The target, a bacterial carrier domain-containing protein: MDTDLNNISVKIKRELSDFLGIDMEDVDDETSLKEDLHMDPASITDYIEILSKAGFDTDRLDLTEIETFGDLLEALSSHT

The starting design, a 78-residue minibinder: MSKREKLKELTKKMKNSFEKPPRIIKKAYEILDENKEVTEEELEKMIKTTKKIVDLYESWYPEKIKEIKEELEEILNL

In silico complex, binder last:
């Protein structure tokens, strides 16, 4: 049961690392999408579309509130 | 102009104004430009997605996106 959140986190991180061509080990909750991964609005948008196609609920995301990978995880997992 | 034609022109402007436009904006323009049939539900989804993108760009480039946001608001008010 607690492994469901870890599995979701790993899937989201894998999609990001695959999208950017980096190692999953280079991404943690404090990693800034803009400052550390150098994503711009276009790349953020493209990545979010990839997550949507992978089955994540991206419709409720407020992309303007997301700075770090941890922010993204929280937004994707905080709906009920 | 119709919502469809307004969105086609907006996505064209976004595609041409951004150095590396998001793939989904380029795809939306291609669909609208190719005279493919688009249902009202599909069109509304494209509009909602475009709004999310414009909101993100505004947080980064508020002055650069201003004209595009104004055109989007016209679409949202139809």
């Amino acid at each position: 049961m607690d492994t469901d959140l870890n599995n979701i986190s790993v899937k989201i991180k894998r999609e990001l690392s695959d999208f950017l061509g980096i190692d999953m080990e280079d991404v943690d909750d404090e990693t800034s999408l803009k400052e550390d991964l150098h994503m711009d609005p276009a790349s953020i948008t493209d990545y979010i579309e990839i997550l949507s196609k992978a089955g994540f609920d991206t419709d409720r995301l407020d992309l303007t509130e997301i700075e770090t990978f941890g922010d993204l995880l929280e937004a994707l997992s905080s709906h009920t | 102009m119709s919502k469809r034609e307004k969105l086609k022109e907006l996505t064209k402007k976004m595609k041409n104004s951004f150095e590396k436009p998001p793939r989904i904006i380029k795809k939306a323009y291609e669909i609208l430009d190719e005279n493919k049939e688009v249902t009202e539900e599909e069109l509304e989804k494209m509009i909602k997605t475009t709004k999310k993108i414009v909101d993100l760009y505004e947080s980064w480039y508020p002055e650069k996106i201003k004209e595009i946001k104004e055109e989007l608001e016209e679409i949202l008010n139809l």

The site comprises a target helix bearing Pro41, Ala42, Ile44, Thr45 and the acidic Asp46 and Glu49, together with the stretch from Thr58 to Thr64. Binder residues Pro22, Arg23, Ile24 and Ile53 lie along that helix. The binder's Leu56, Tyr57, Trp60 and Tyr61 gather around target Pro41, while its Lys52 reaches the target loop at Thr58 and Asp59. All structures and binding effects here are computed estimates that only experiment could confirm. Each trial mutates the template, meaning the best binder so far.

## Trial 1

For p.Lys52Gln, p.Asp55Asn and p.Tyr57Phe, the predicted verdict is a large loss. In the template, Lys52 hydrogen-bonds to the backbone of target Thr58 and Asp59, Asp55 grazes target Thr64, and Tyr57 rests on target Pro41. The mutations remove two charges and a hydroxyl, but the variant cannot be placed reliably on the target, so its contacts are unknown.

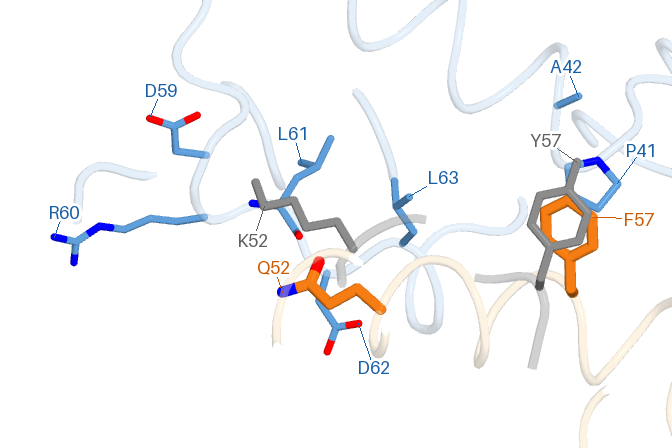
Mutations p.Lys52Gln and p.Tyr57Phe near target Pro41 and Asp59, with old side chains gray, new ones orange and target residues blue. Each close-up shows one of several predicted models, with close polar atoms joined by dashes; only those that persist from model to model count as bonds in the text.

## Trial 2

With p.Ile53Tyr, p.Leu56Ala and p.Tyr57His, the modelled complex seems far more loosely bound. Binder Ile53 originally meets target Thr45, and Leu56 sits against target Pro41, Ile44 and Leu63. No dependable arrangement emerges for the variant. Alanine may be too short to cover that nonpolar patch, although the other mutations could also contribute.

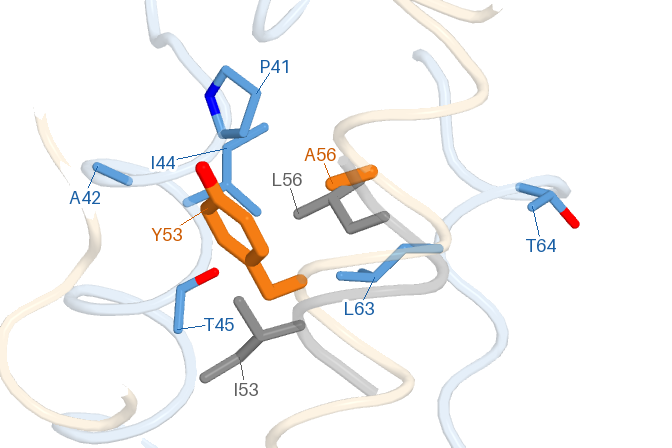
Mutations p.Leu56Ala and p.Ile53Tyr with target Pro41, Ile44, Thr45 and Leu63.

## Trial 3

Predicted binding with p.Lys52Ile and p.Leu56Arg in the binder is greatly worsened. The new geometry is uncertain, but chemistry suggests two costs. Isoleucine has no side-chain donor to replace lysine's hydrogen bonds to the target loop, and arginine brings a charge to the nonpolar patch that leucine covers.

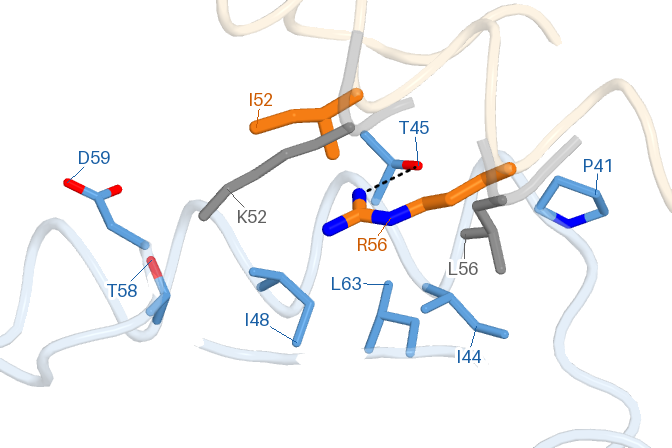
Mutations p.Leu56Arg and p.Lys52Ile with target Ile44, Thr58, Asp59 and Leu63.

## Trial 4

Set against the template, the variant with p.Asp55Thr and p.Tyr61Arg is predicted to bind more weakly. Binder Tyr61 lies against target Pro41, and aromatic rings generally make good partners for proline. Arginine may be a poorer one, though neither new side chain can be located with confidence.

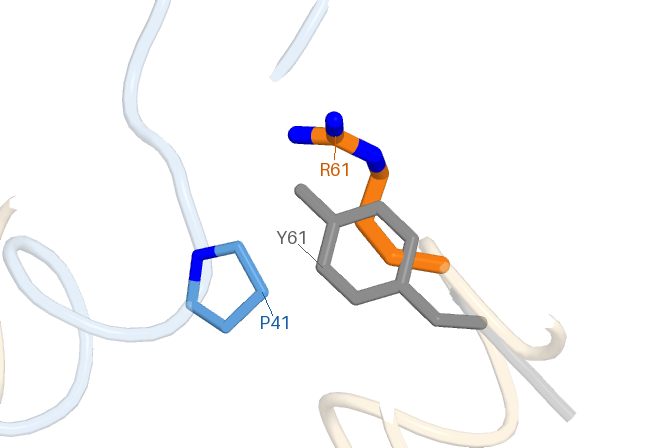
Mutation p.Tyr61Arg beside target Pro41.

## Trial 5

As far as predicted binding goes, p.Ile53Leu with p.Asp55Asn is strongly detrimental. Both mutations are conservative: one shifts a branch in the side chain touching target Thr45, and the other neutralizes a residue at the fringe of target Thr64. The variant's placement is unresolved, and these modest contacts do not explain so large a loss.

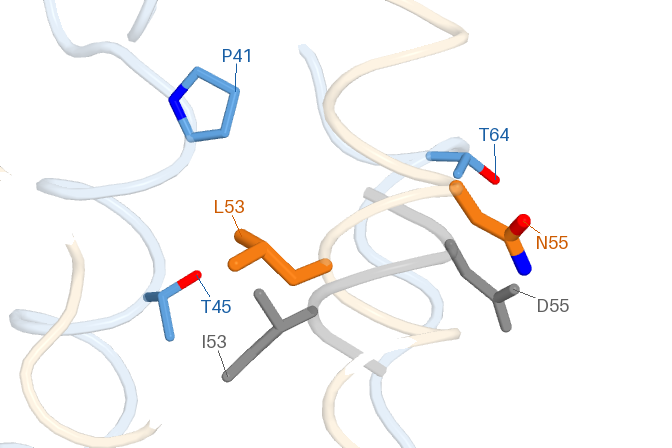
Mutations p.Ile53Leu and p.Asp55Asn with target Pro41, Thr45 and Thr64.

## Trial 6

For p.Arg23Tyr and p.Ile53His, the computed verdict is a large loss. Binder Arg23 leans on target Asp46 and hydrogen-bonds to it through the backbone. Tyrosine removes a positive charge beside that acid, while histidine introduces a polar ring at the position facing target Thr45. Either could matter, and there is no trustworthy model of the new contacts.

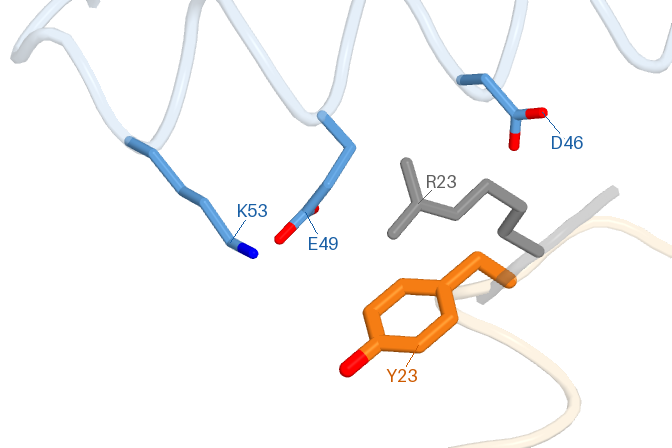
Mutation p.Arg23Tyr with target Asp46, Glu49 and Lys53.

## Trial 7

With p.Ile53Leu and p.Leu56Ala, the predicted complex seems much more loosely bound. The variant finds no well-defined position on the target. As in trial 2, shortening binder Leu56 plausibly uncovers target Ile44 and Leu63, but p.Ile53Leu also features in the loss of trial 5, so the cause remains open.

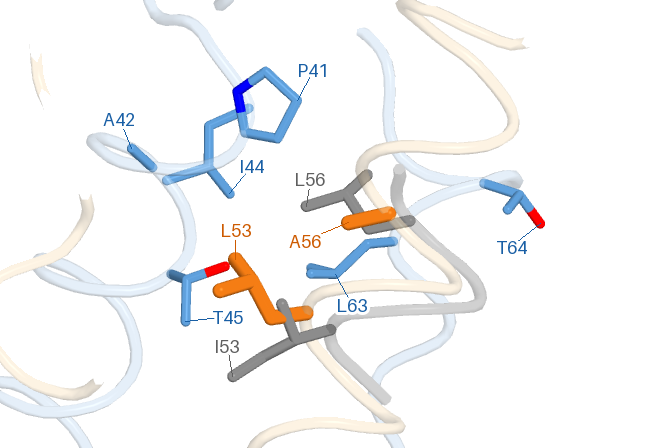
Mutations p.Leu56Ala and p.Ile53Leu with target Ile44, Thr45 and Leu63.

## Trial 8

Computed binding with p.Pro22Leu and p.Ile24Arg is sharply worsened. In the template, Pro22 sits in a loop against target Ala42 and Thr45, and Ile24 touches target Glu49. Arginine could in principle pair with that glutamate, whereas losing proline may loosen the binder's loop. The variant's fit is too uncertain to confirm either idea.

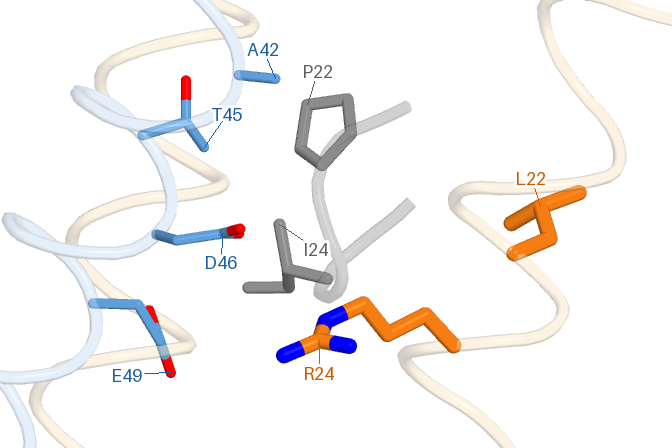
Mutations p.Ile24Arg and p.Pro22Leu, superimposed on the template's pose, with target Ala42, Thr45 and Glu49.

## Trial 9

Compared with the template, the variant carrying p.Leu56Val and p.Tyr61Phe is expected to bind far more weakly. Both original residues touch target Pro41, and their replacements cannot be positioned reliably. Valine is shorter and phenylalanine lacks the hydroxyl, yet both are nonpolar, which suggests that hydrophobicity alone is not enough here.

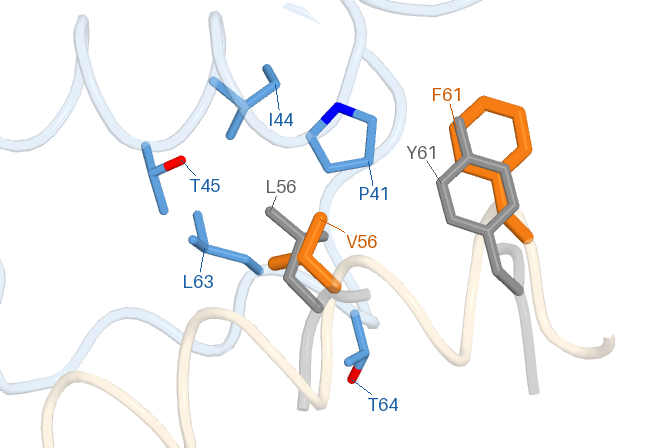
Mutations p.Leu56Val and p.Tyr61Phe with target Pro41, Ile44 and Leu63.

## Trial 10

For predicted binding to the target, p.Asp55Phe with p.Tyr61Arg is highly detrimental. The tyrosine ring beside target Pro41 is again removed, and again no clear binding geometry results. The loss exceeds that of trial 4, which differs only at binder position 55, so a bulky ring may suit that position less than threonine does.

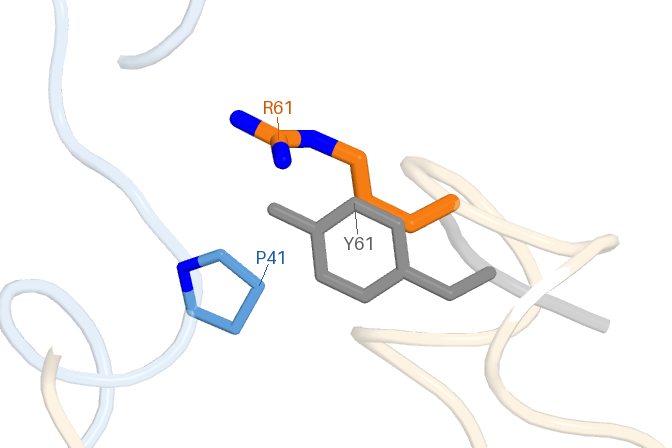
Mutation p.Tyr61Arg next to target Pro41.

## Trial 11

For p.Asn35Gly and p.Lys52Gln, the predicted verdict is roughly neutral, and the template is unchanged. Binder position 35 has no lasting target contact in either form. Gln52 keeps a hydrogen bond to the backbone of target Thr58 and exchanges target Asp59 for Leu61, while binder Lys48 settles against Asp59. A neutral amide can apparently serve this loop about as well as lysine.

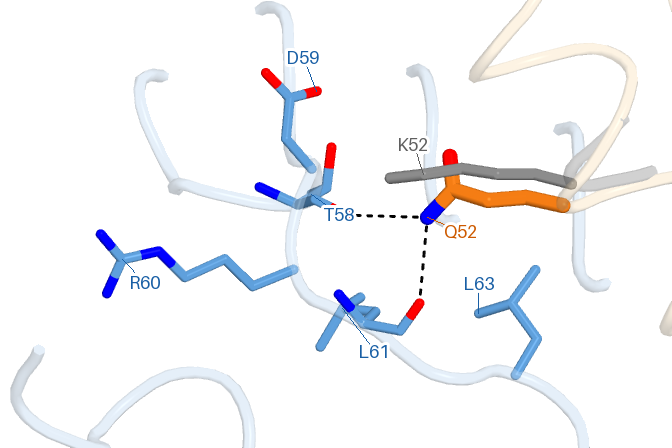
Mutation p.Lys52Gln with target Thr58, Asp59 and Leu61.

## Trial 12

With p.Lys26Ile and p.Ile53Ala, the modelled complex seems more tightly bound, and both mutations enter the template. Binder position 26 makes no persistent contact before or after, and Ala53 still touches target Thr45.

Elsewhere, binder Ile24 gains a backbone hydrogen bond to target Asp46, Lys48 a salt bridge to target Asp59, and Thr49 a hydrogen bond to target Glu49, while binder Arg23 loses its packing against Asp46. A small residue at position 53 may let the helices settle together better than isoleucine, leucine, histidine or tyrosine would, though p.Lys26Ile could share the credit.

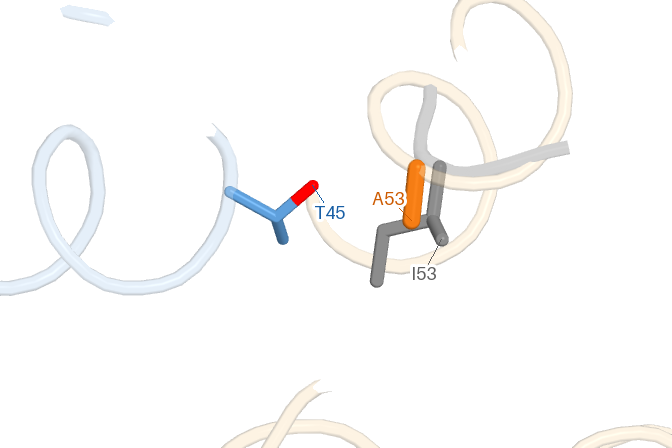
Mutation p.Ile53Ala beside target Thr45.

## Trial 13

Predicted binding with p.Thr49Lys and p.Lys52Gln is improved, and both are carried forward. Binder Lys49 replaces threonine's hydrogen bond to target Glu49 with a salt bridge. In the outgoing template Lys52 only rests against target Leu63, whereas Gln52 hydrogen-bonds to the backbone of target Thr58 and Leu61.

Neighbouring contacts shift: binder Arg23 regains its packing, but the Ile24 backbone bond, the Lys48 salt bridge and the Ala53 contact lapse. Since glutamine accompanies no clear gain in trial 11, the new charge pair is an attractive explanation, although the templates differ.

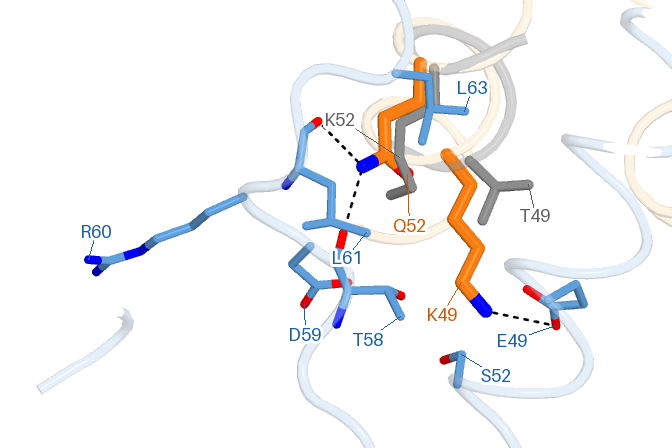
Mutations p.Lys52Gln and p.Thr49Lys with target Glu49, Thr58 and Leu61.

## Trial 14

Against the template, the variant with p.Lys49Ile and p.Gln52Lys is predicted to bind more weakly, and it is set aside. Binder Ile49 touches target Thr45 but cannot keep the salt bridge to target Glu49. The restored Lys52 bonds to the backbone of target Thr58, Asp59 and Leu61, and the contacts that lapse in trial 13 return at the expense of some packing. That these do not compensate suggests that the positive charge facing Glu49 matters.

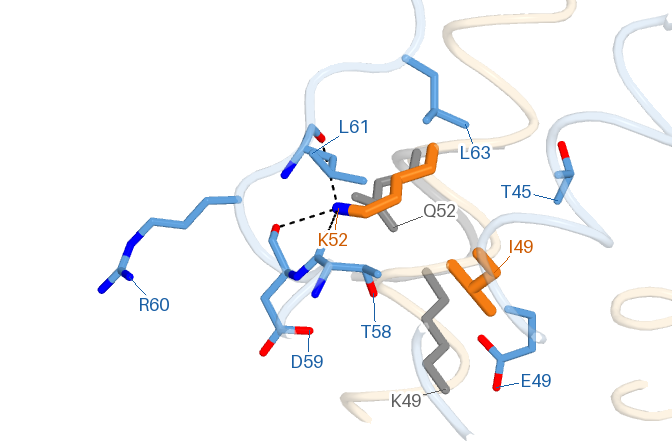
Mutations p.Gln52Lys and p.Lys49Ile with target Thr45, Glu49 and Asp59.

## Trial 15

As far as computed binding goes, p.Lys20Arg with p.Ile24Arg is beneficial, and both join the template. Where binder Lys20 only brushes target Ala42, Arg20 lies against it, forms a salt bridge with target Asp40 and hydrogen-bonds to target Ser43. Binder Arg24 retains isoleucine's contact with target Thr45 and turns the one with target Glu49 into a salt bridge. Binder Tyr57 also gains a hydrogen bond to the Ala42 backbone.

Long, positive side chains appear to suit this acidic surface. In hindsight, the loss in trial 8 may owe more to p.Pro22Leu, though the template has since changed.

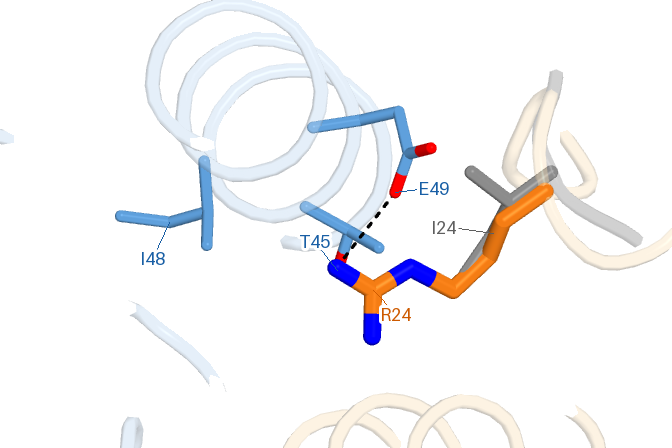
Mutation p.Ile24Arg with target Thr45, Ile48 and Glu49.

## Trial 16

For p.Lys48Asn, p.Tyr57His and p.Ile65Met, the predicted verdict is a gain, and all three are kept. Binder Lys48 scarcely reaches target Asp59 in the template, whereas Asn48 hydrogen-bonds to its backbone. His57 keeps a ring against target Pro41 but gives up tyrosine's contacts with target Ala42. Neither residue at binder position 65 engages the target consistently.

Binder Arg20 adds a salt bridge to target Asp46, Pro22 meets target Ala42, and Gln52 also bonds to the Asp59 backbone. The richer polar network may explain the gain, but no single mutation can be credited.

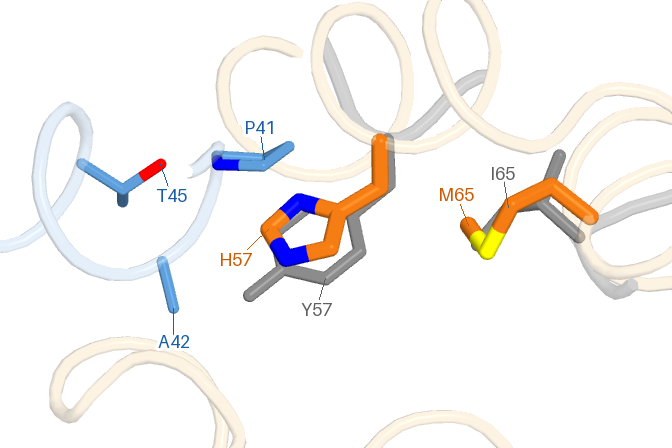
Mutations p.Tyr57His and p.Ile65Met, shown with target Pro41, Ala42 and Thr45.

## Trial 17

With p.Asn48Ser, p.Lys49Arg and p.Tyr61Leu, the modelled complex seems far more loosely bound, so the template stands. Binder Ser48 loses the hydrogen bond to the target Asp59 backbone, as does Gln52. Leu61 fails to maintain tyrosine's contact with target Pro41, and Arg20 parts from target Asp46.

Binder Arg49 bridges to both target Glu49 and Asp59, and other gains include a salt bridge from binder Glu63 to target Lys34. Extra charge pairs apparently cannot make up for the lost contacts.

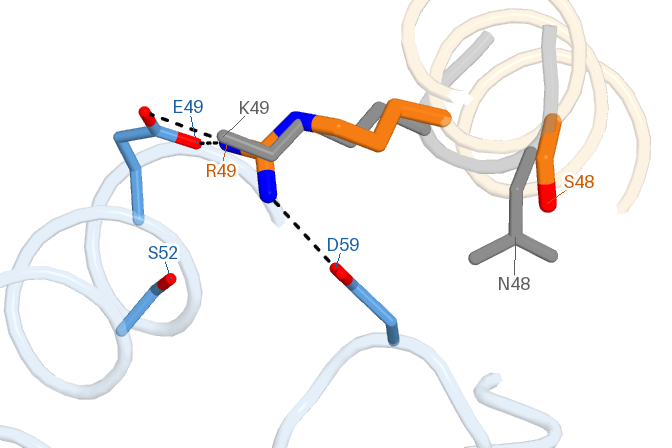
Mutations p.Lys49Arg and p.Asn48Ser with target Glu49, Ser52 and Asp59.

## The resulting binder

The best design is that of trial 16, predicted to bind far better than the start: MSKREKLKELTKKMKNSFERPPRRIIKAYEILDENKEVTEEELEKMINKTKQAVDLHESWYPEKMKEIKEELEEILNL

It carries p.Lys20Arg, p.Ile24Arg, p.Lys26Ile, p.Lys48Asn, p.Thr49Lys, p.Lys52Gln, p.Ile53Ala, p.Tyr57His and p.Ile65Met, and its interface is modelled with confidence.

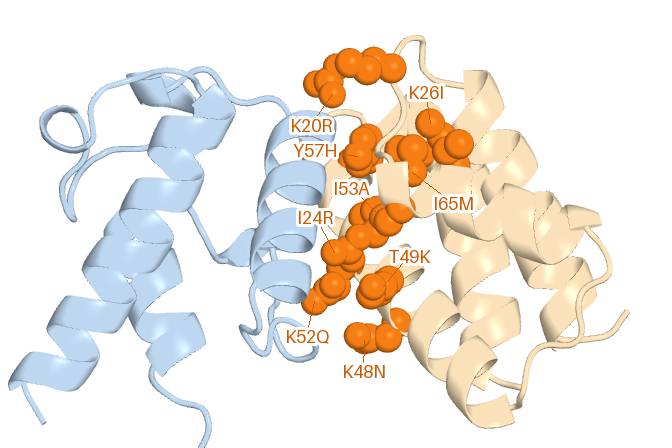
The whole final complex, with the target pale blue, the binder pale orange and side chains that differ from the start as orange spheres.

## What the target asks of a binder

The predictions favor a close-fitting cover over target Pro41, Ile44 and Leu63, built from leucine at binder position 56 and rings at 57, 60 and 61. Along the acidic face formed by target Asp40, Asp46 and Glu49, they favor positive side chains: arginine at binder positions 20, 23 and 24 and lysine at 49. Opposite target Thr45 they favor keeping binder Pro22, with a small residue at 53. The target backbone from Thr58 to Leu61 calls for hydrogen-bonding partners, here binder Asn48 and Gln52.

The predictions argue against shortening or charging binder Leu56, replacing Pro22 or Tyr61, placing a ring at 53, or removing the charge at 49. Every variant altering binder Asp55 also fares worse, for reasons its slight contact leaves unclear. Because all these mutations come in combination, each preference remains an inference.